The binder covers a mostly helical surface of the bacterial FAD assembly factor SdhE, where phenylalanine and leucine side chains lie among charged residues and neighboring loops. Every structure and effect on binding here is a computed estimate, untested by experiment.

Target sequence: MATADCAEDAYTKDALLDASLFGKLRWRCRRGMLENDFFLERFFHQYAATLTVRQAECLQELMALADSDLLDVFLGRVKIGNVDPAMDRADMHALLALLQPKPETRP

Starting binder sequence: SPEERRRIEELIEAMELLFEEYGQEAQDYVEAVAMLKARESSREDKLKYIRFFKKVLAHTSNETVKRFLRRVIRLLEADYAASQ

The two are predicted to dock like this:
């Protein structure tokens, strides 16, 4: 019953991101530091058809980090909660698992 | 400079992680990102970008990353030559 987990109502954050908002989000990432764009472009390619409003909102929060902090998170050097305690949430951790190449390979 | 060395090392680490996990697909997307940035850059900045990538190539011993960088540098040089 995987589909039941997505639908508290038709307009929940688990709905797919609107195409206009997807384009704006992707454009914003192109303005980022080159190193960060490597991780983001792979992510957008892999998850473009399935990106949810929740994921987009979490990603926009990550884009507010300083470029060096964001890269440290992508590389697995720091935990997100140590960079910004407000981002130490289940939805953010789930998004980061999709962004990081091998998050479990570095304890 | 210490700042430049750190950035070079971080760029190498990013490529190693992505290429190891995702193979050729990651190389294709990383190449596309690099070329898009170059295409949008001024002629002067394109040259700085090429020189930076040559420094990165000199700092890595990872053969997969070296082959990728040689290819990208050639593409960047062709883009620069065409931008006159």
């Amino acid at each position: 019953m995987a589909t039941a987990d997505c639908a508290e109502d038709a307009y929940t954050k688990d709905a797919l991101l609107d195409a206009s908002l997807f384009g704006k989000l992707r454009w914003r990432c192109r303005r980022g530091m080159l190193e960060n764009d490597f991780f983001l472009e792979r992510f957008f390619h892999q998850y473009a058809a399935t990106l949810t409003v929740r994921q987009a909102e979490c990603l926009q929060e990550l884009m507010a980090l300083a470029d060096s902090d964001l890269l440290d998170v992508f590389l697995g050097r720091v935990k997100i909660g140590n960079v910004d305690p407000a981002m130490d949430r289940a939805d953010m951790h789930a998004l980061l698992a999709l962004l990081q190449p091998k998050p479990e390979t570095r304890p | 400079s210490p700042e430049e060395r750190r950035r070079i090392e971080e760029l190498i680490e990013a490529m190693e992680l992505l290429f190891e996990e995702y193979g050729q697909e990651a190389q294709d997307y990383v190449e596309a990102v690099a070329m898009l940035k170059a295409r949008e850059s001024s002629r002067e900045d394109k040259l700085k970008y090429i020189r930076f990538f040559k420094k990165v190539l000199a700092h890595t011993s990872n053969e997969t990353v070296k082959r990728f960088l040689r290819r990208v540098i050639r593409l960047l040089e062709a883009d620069y030559a065409a931008s006159q």

This helical minibinder of 84 residues is the first working design. Each round edits the working design and is compared with it.

## Round 1: E13D

E13D shortens the binder's Glu13 in helix 1 while keeping its charge. The starting design cannot be placed reliably on SdhE, so Glu13 has no assignable partners. The edit seems to diminish predicted affinity. Placement remains uncertain with Asp13, leaving no contacts to explain the result, and Glu13 stays.

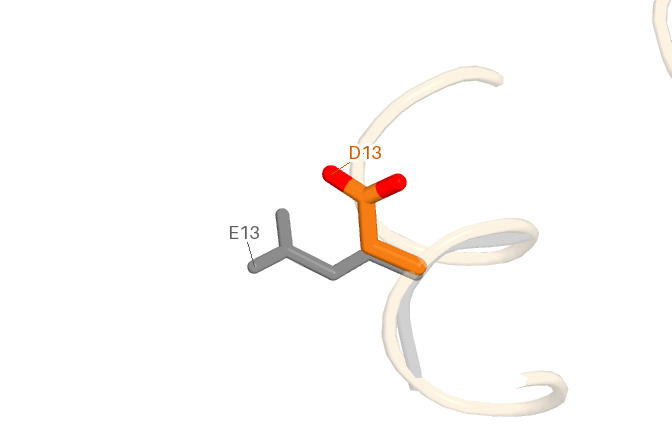
E13D with the old binder overlaid on the new pose, old side chain gray and new orange; target residues, otherwise blue, are too distant to be drawn. Dashes in these pictures mark polar contacts in a single prediction; the text follows the consensus of the predictions, so the two can differ.

## Round 2: E20W and V30W

Tryptophans replace the binder's Glu20 in helix 1 and Val30 in helix 2, neither of which has defined contacts. Introduced together, E20W and V30W impair modeled binding. The complex is still unresolved, and neither large ring can be blamed individually. Both edits are dropped.

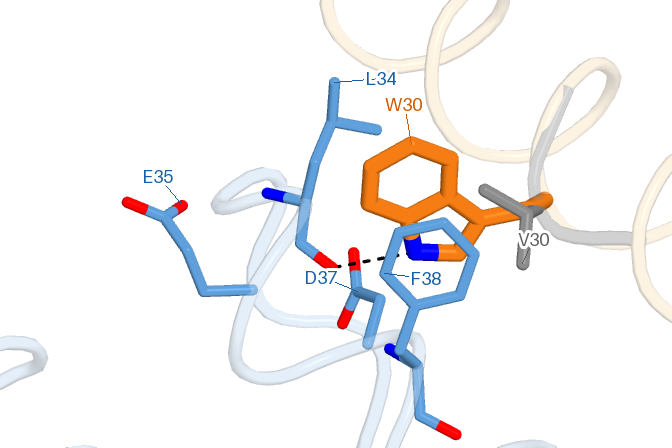
V30W with the old binder overlaid on the new pose, beside target Leu34, Glu35, Asp37 and Phe38.

## Round 3: E10N

E10N exchanges the binder's Glu10 in helix 1, also without defined partners, for a shorter, neutral amide. Predicted binding after this edit improves greatly.

The binder now takes a well-defined position, with Asn10 resting against target Leu71 and hydrogen bonding to target Arg77. The target's acidic Glu35 and Asp72 are nearby, so removing a negative charge plausibly relieves repulsion while keeping a polar group. E10N enters the working design.

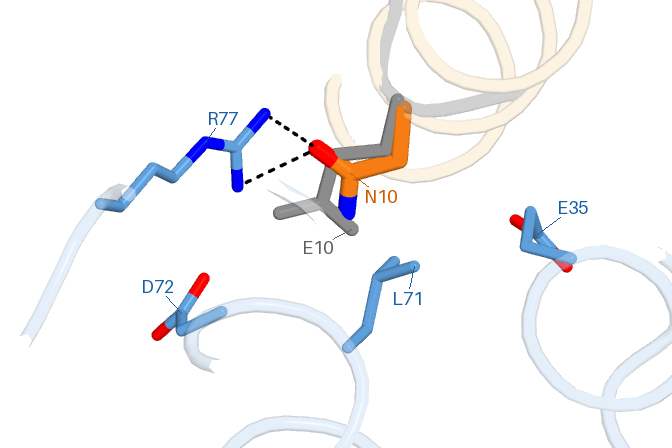
E10N among target Glu35, Leu71, Asp72 and Arg77.

## Round 4: L11M

The binder's Leu11, in helix 1, lies against target Glu35 and Phe38. Replacing it through L11M seems to enhance predicted affinity.

Met11 meets the same two residues, although binder Met15 loses its contact with target Phe38. With no new partner to credit, the likely explanation is fit: a flexible, unbranched chain may follow this surface more easily than leucine. L11M is carried forward.

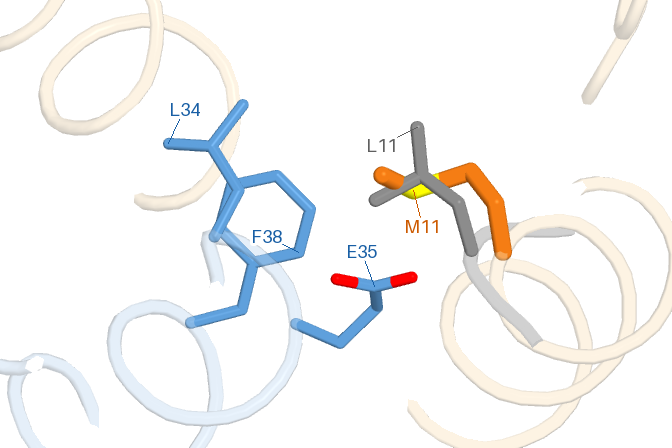
L11M beside target Leu34, Glu35 and Phe38.

## Round 5: E21D and Y49F

E21D shortens the binder's Glu21 in helix 1, which touches target Pro101 and Lys102. Y49F removes the hydroxyl from binder Tyr49 in helix 3, which touches target Leu34. In this binder, the pair impairs computed binding.

Asp21 keeps Pro101 and hydrogen bonds to the target's Lys102 backbone and Thr105. Phe49 keeps Leu34, and binder Met15 regains target Phe38. These contacts do not explain the decline or show which edit causes it. Neither is kept.

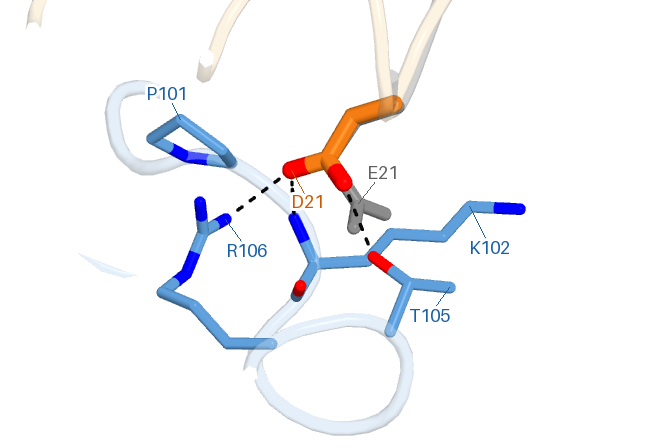
E21D near target Pro101, Lys102, Thr105 and Arg106.

## Round 6: M11K

M11K puts a positive charge where the binder's Met11 meets target Glu35 and Phe38. Modeled binding deteriorates sharply, and the binder no longer has a dependable position. Lysine could in principle pair with Glu35, but partly burying its charge beside Phe38 probably costs more than that would return. Met11 stays.

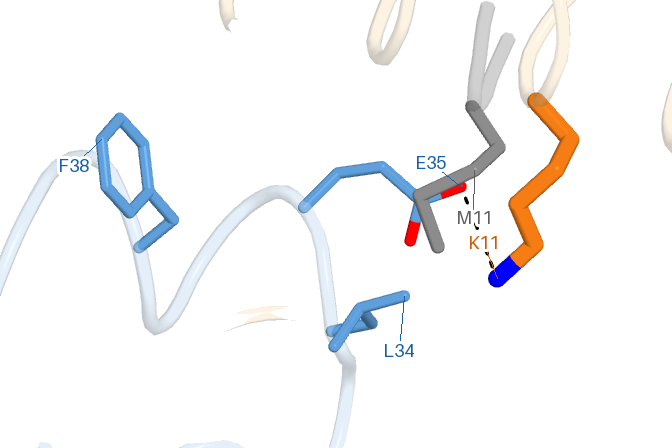
M11K with target Leu34, Glu35 and Phe38.

## Round 7: N10V

N10V replaces the binder amide that touches target Leu71 and hydrogen bonds to target Arg77. The edit seems to diminish predicted affinity greatly.

Val10 retains only Leu71, while binder Arg7 gains a salt bridge to target Glu35. Valine is nonpolar and branches close to the backbone, so it may suit both the charged surroundings and the helix poorly. The working design keeps Asn10.

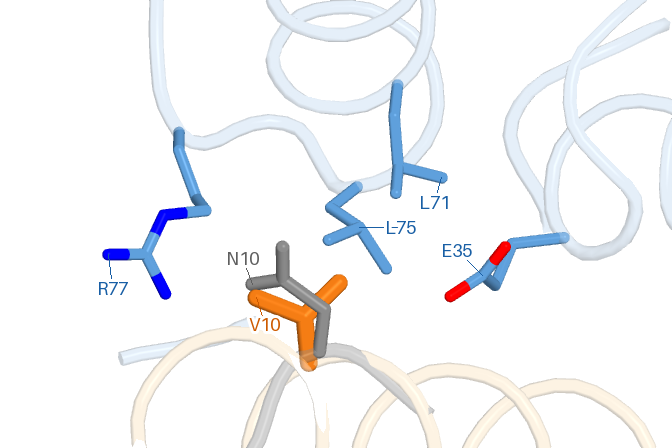
N10V among target Glu35, Leu71, Leu75 and Arg77.

## Round 8: N10Q and E20I

N10Q lengthens the binder's Asn10, the partner of target Leu71 and Arg77. E20I replaces binder Glu20, which has no consistent target contact. When introduced together, they severely impair modeled binding.

Gln10 preserves both interactions, and Ile20 reaches target Thr105. The binder also gains a salt bridge from Arg7 to target Glu35, contact between Met15 and target Phe38, and a hydrogen bond from Glu21 to target Thr105. None of this accounts for the loss, and both edits are set aside.

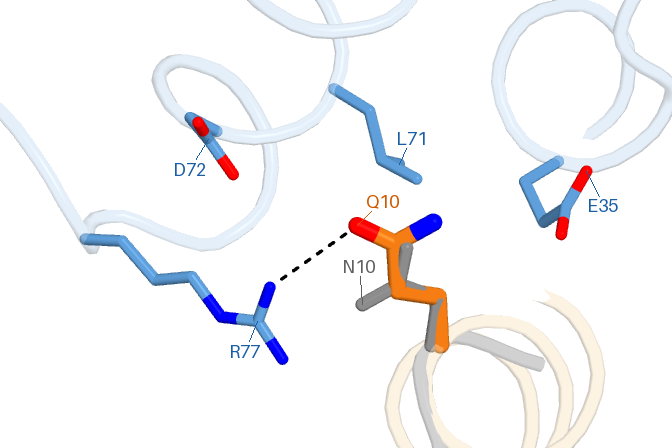
N10Q near target Glu35, Leu71, Asp72 and Arg77.

## Round 9: A14G

A14G removes the methyl group of the binder's Ala14, which sits in helix 1 against target Glu35 and Phe39. Predicted binding afterward deteriorates steeply.

Gly14 only grazes target Phe39 and Leu75. Binder Arg7 and Met15 pick up target Glu35 and Phe38, respectively, without compensating. Glycine probably leaves a gap in a close fit and makes the helix less stable. Ala14 is retained.

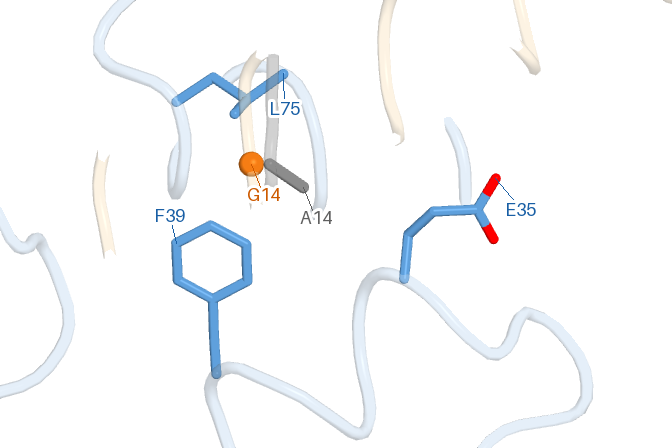
A14G facing target Glu35, Phe39 and Leu75.

## Round 10: L18F

L18F places an aromatic ring in helix 1, where the binder's Leu18 contacts target Phe38 and Phe39. It seems to diminish computed affinity.

Phe18 keeps both partners and adds target Arg42, while binder Met15 returns to Phe38. The rigid, flat ring may fit against the two target phenylalanines less comfortably than leucine, despite its greater reach. The edit is dropped.

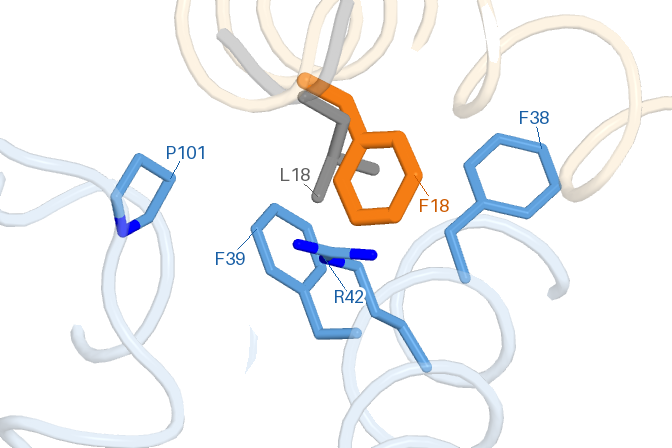
L18F beside target Phe38, Phe39, Arg42 and Pro101.

## Round 11: L18W

L18W brings a still larger ring to the spot where binder Leu18 meets target Phe38 and Phe39. In this binder it greatly impairs predicted binding. No trustworthy arrangement of the complex emerges, so new contacts cannot be read. Together with L18F, this suggests limited room, and Leu18 remains.

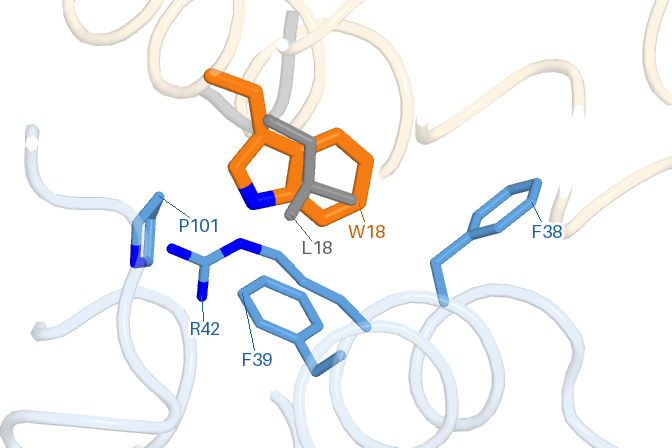
L18W with target Phe38, Phe39, Arg42 and Pro101.

## Round 12: L17Y

The binder's Leu17, in helix 1, nestles among target Phe39, Leu75 and Pro101. After L17Y, modeled binding deteriorates drastically, and the binder's placement becomes uncertain. All three of leucine's partners are nonpolar, so a longer ring tipped with a hydroxyl may be mismatched in both shape and polarity. Leu17 stays.

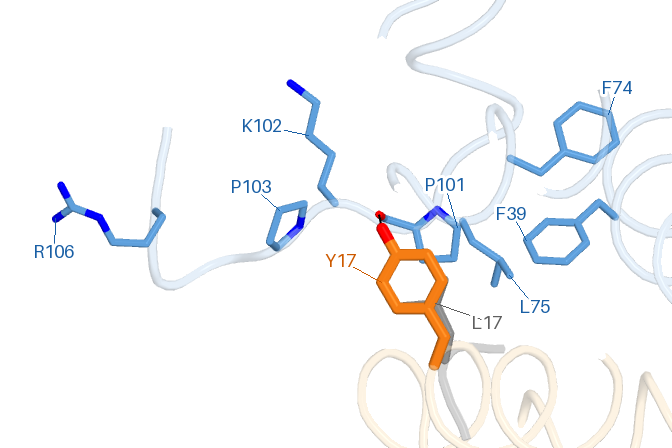
L17Y amid target residues including Phe39, Phe74, Leu75 and Pro101.

## Round 13: K37I

The binder's Lys37, in helix 2, touches target Leu34 and hydrogen bonds to the backbone of target Arg31, but lies near the like charge of target Arg30. K37I seems to diminish predicted affinity.

Ile37 contacts target Leu34 and Asp37, shedding both the repulsion and the hydrogen bond. Binder Arg7 gains a salt bridge to target Glu35, while binder Leu18 loses target Phe38. The lost bond and altered packing may outweigh the electrostatic relief, and Lys37 is kept.

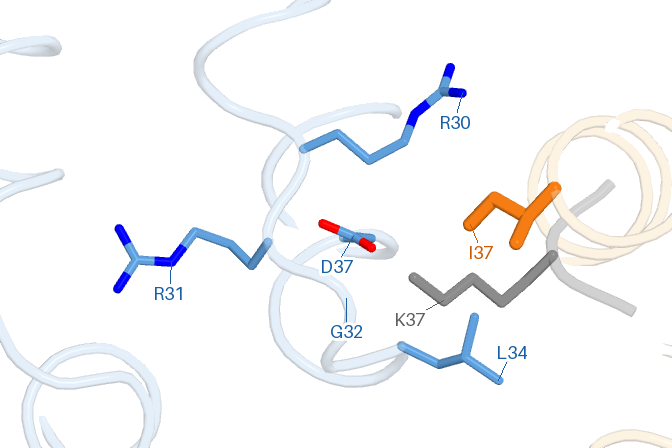
K37I near target Arg30, Arg31, Gly32, Leu34 and Asp37.

## Round 14: A34I

A34I enlarges the binder's Ala34 in helix 2, which only brushes target Leu34 and Phe38. When introduced, it improves modeled binding.

Binder Ile34 now rests against target Phe38, and binder Tyr29 gains contact with target Arg42. The larger hydrophobic side chain probably fills space that alanine leaves open beside the Phe38 ring. A34I joins E10N and L11M in the working design.

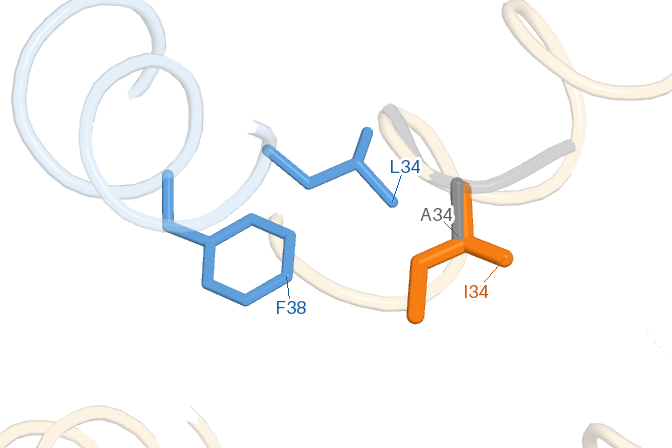
A34I beside target Leu34 and Phe38.

## Round 15: L18W and Y22N

Both edits fall in the binder's helix 1, where Leu18 contacts target Phe38 and Phe39, and Tyr22 contacts target Arg42 and Pro101. Computed binding after L18W and Y22N deteriorates sharply.

Trp18 reaches all four target residues, but Asn22 holds no lasting contact. Target Phe39 trades binder Ala14 for Leu17, while binder Arg7 and Tyr29 gain target Glu35 and Phe38, respectively. Round 11 makes tryptophan crowding a likely contributor, though losing the tyrosine may also matter. Neither edit is kept.

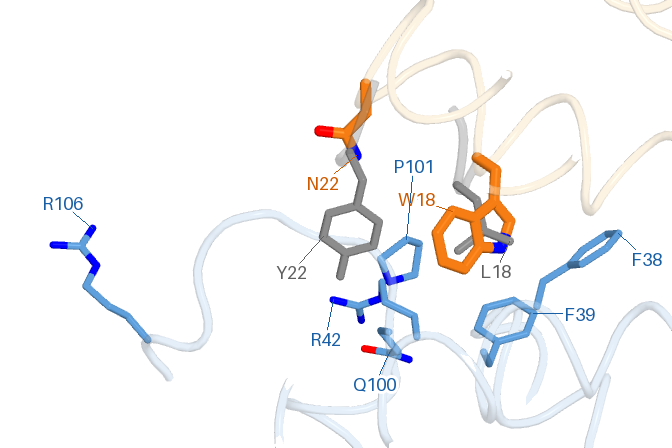
L18W and Y22N with target residues including Phe38, Phe39, Arg42 and Pro101.

## Round 16: V30R

V30R puts a long, charged side chain in helix 2, where the binder's Val30 lies against target Phe38. It seems to diminish predicted affinity greatly.

The new arginine only skims Phe38. Binder Glu21 and Tyr22 lose target Pro101, and Tyr22 also loses target Arg42. In exchange, binder Glu25 meets target His45, and binder Lys37 bonds to target Asp37 and the Arg31 backbone. A charge at this nonpolar spot plausibly shifts the binder out of its close fit. Val30 stays.

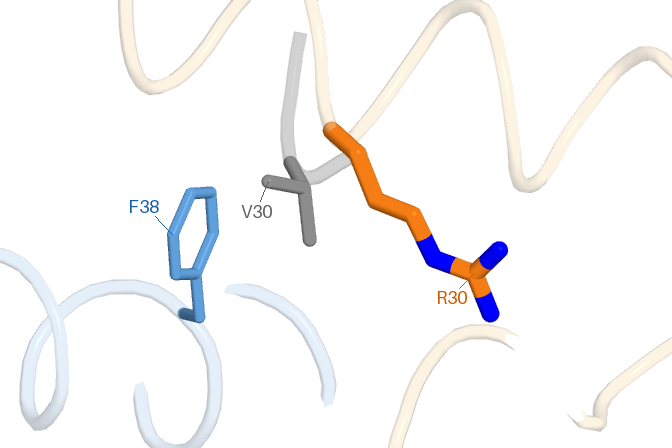
V30R next to target Phe38.

## Round 17: Y29I and L36R

In the binder's helix 2, Tyr29 touches target Arg42 and His45 and hydrogen bonds to the latter, while Leu36 has no regular partner. Introduced together, Y29I and L36R improve predicted binding.

Ile29 lies against target Glu41, Arg42 and His45. Arg36 forms a salt bridge with Glu41 and touches target Arg30 despite their like charges. Binder Glu25 now contacts His45 and hydrogen bonds to it. Either the charge pair or the rearranged packing could supply the gain, and the two cannot be separated here. Both edits are carried forward.

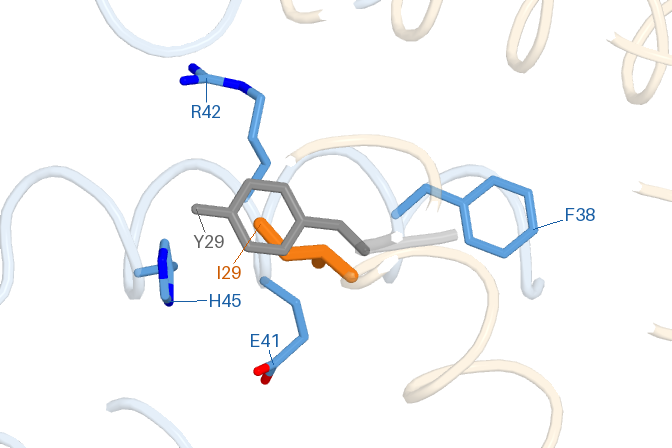
Y29I among target Phe38, Glu41, Arg42 and His45.

## Round 18: N10Q

N10Q, this time alone, extends the binder's Asn10, which still touches target Leu71 and hydrogen bonds to target Arg77. Modeled binding remains comparable.

Gln10 keeps Leu71 but lacks the hydrogen bond. This suggests that a neutral, polar side chain matters more here than that particular bond, consistent with the poorer results for glutamate and valine. The working design retains Asn10.

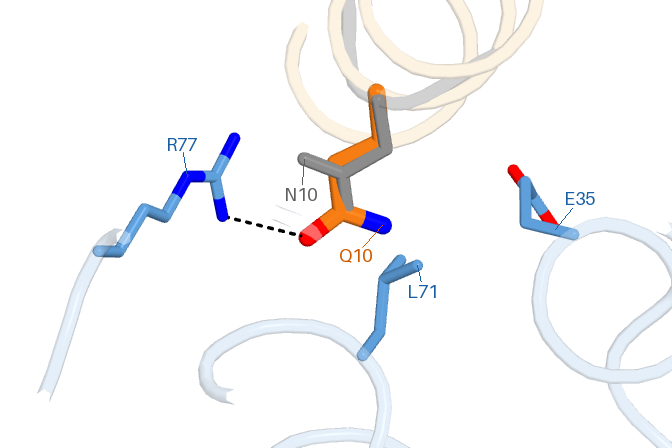
N10Q beside target Glu35, Leu71 and Arg77.

## Round 19: E20I

E20I replaces the binder's Glu20, now in glancing contact with target Lys102. It seems to leave predicted affinity intact.

Ile20 finds no consistent partner, as expected at the margin of an interface, and Glu20 stays. Each edit from round 8 is thus tolerated alone in this working design. Their joint loss could reflect either the combination or the different binder in which they are paired.

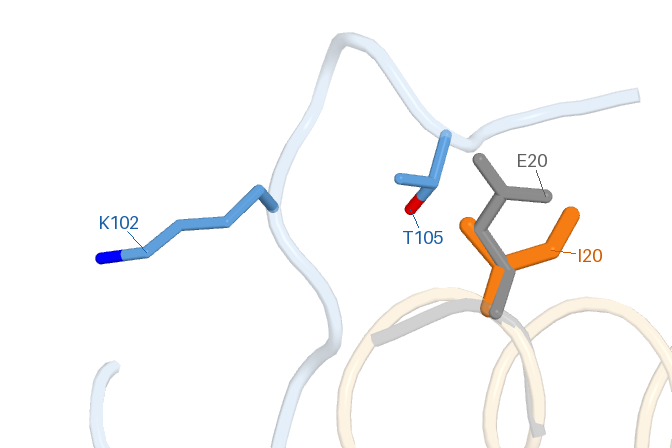
E20I near target Lys102 and Thr105.

## What the predictions favor

The best design of the series is that of round 17. It carries E10N, L11M, Y29I, A34I and L36R, and is predicted to bind far better than the start, with a well-defined interface.

Final binder sequence: SPEERRRIENMIEAMELLFEEYGQEAQDIVEAVIMRKARESSREDKLKYIRFFKKVLAHTSNETVKRFLRRVIRLLEADYAASQ

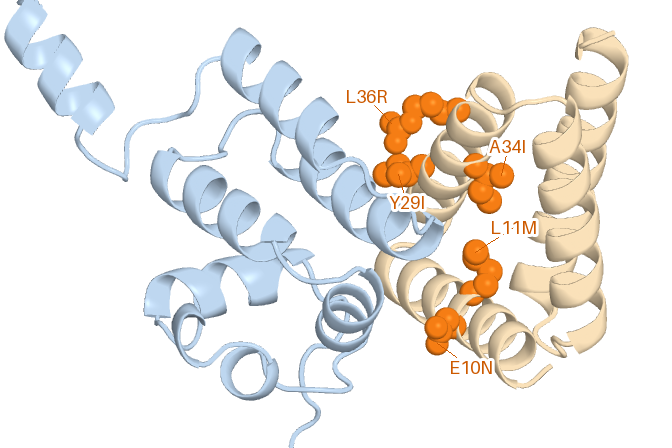
The final complex, with the target pale blue, the binder pale orange and side chains that differ from the start as orange spheres.

The predictions favor a closely fitted, nonpolar cover for target Phe38 and Phe39. Binder helix 1 supplies flexible Met11, small Ala14, Met15 and medium-sized Leu18, with Leu17 extending toward target Leu75 and Pro101. Helix 2 adds Val30, Val33 and Ile34, the last being a place where more bulk than alanine helps.

Around this center, they favor a neutral amide at binder position 10, beside target Leu71 and Arg77. The best design also pairs binder Glu13, Arg36 and Glu40 with the opposite charges of target Arg77, Glu41 and Arg30, respectively. Binder Tyr22, Glu25 and Ile29 cover the region of target Arg42 and His45, while binder Lys37, Tyr49 and Phe53 surround target Leu34. Most of these outer contacts are not tested singly, and binder position 20 appears tolerant in this design.

The predictions argue against positive charges at binder positions 11 and 30, aromatic bulk at 17 and 18, glycine at 14, glutamate or valine at 10, and isoleucine at 37. Several poorer variants gain salt bridges or hydrogen bonds, so such additions appear less valuable than preserving the fit over the target's two central phenylalanines.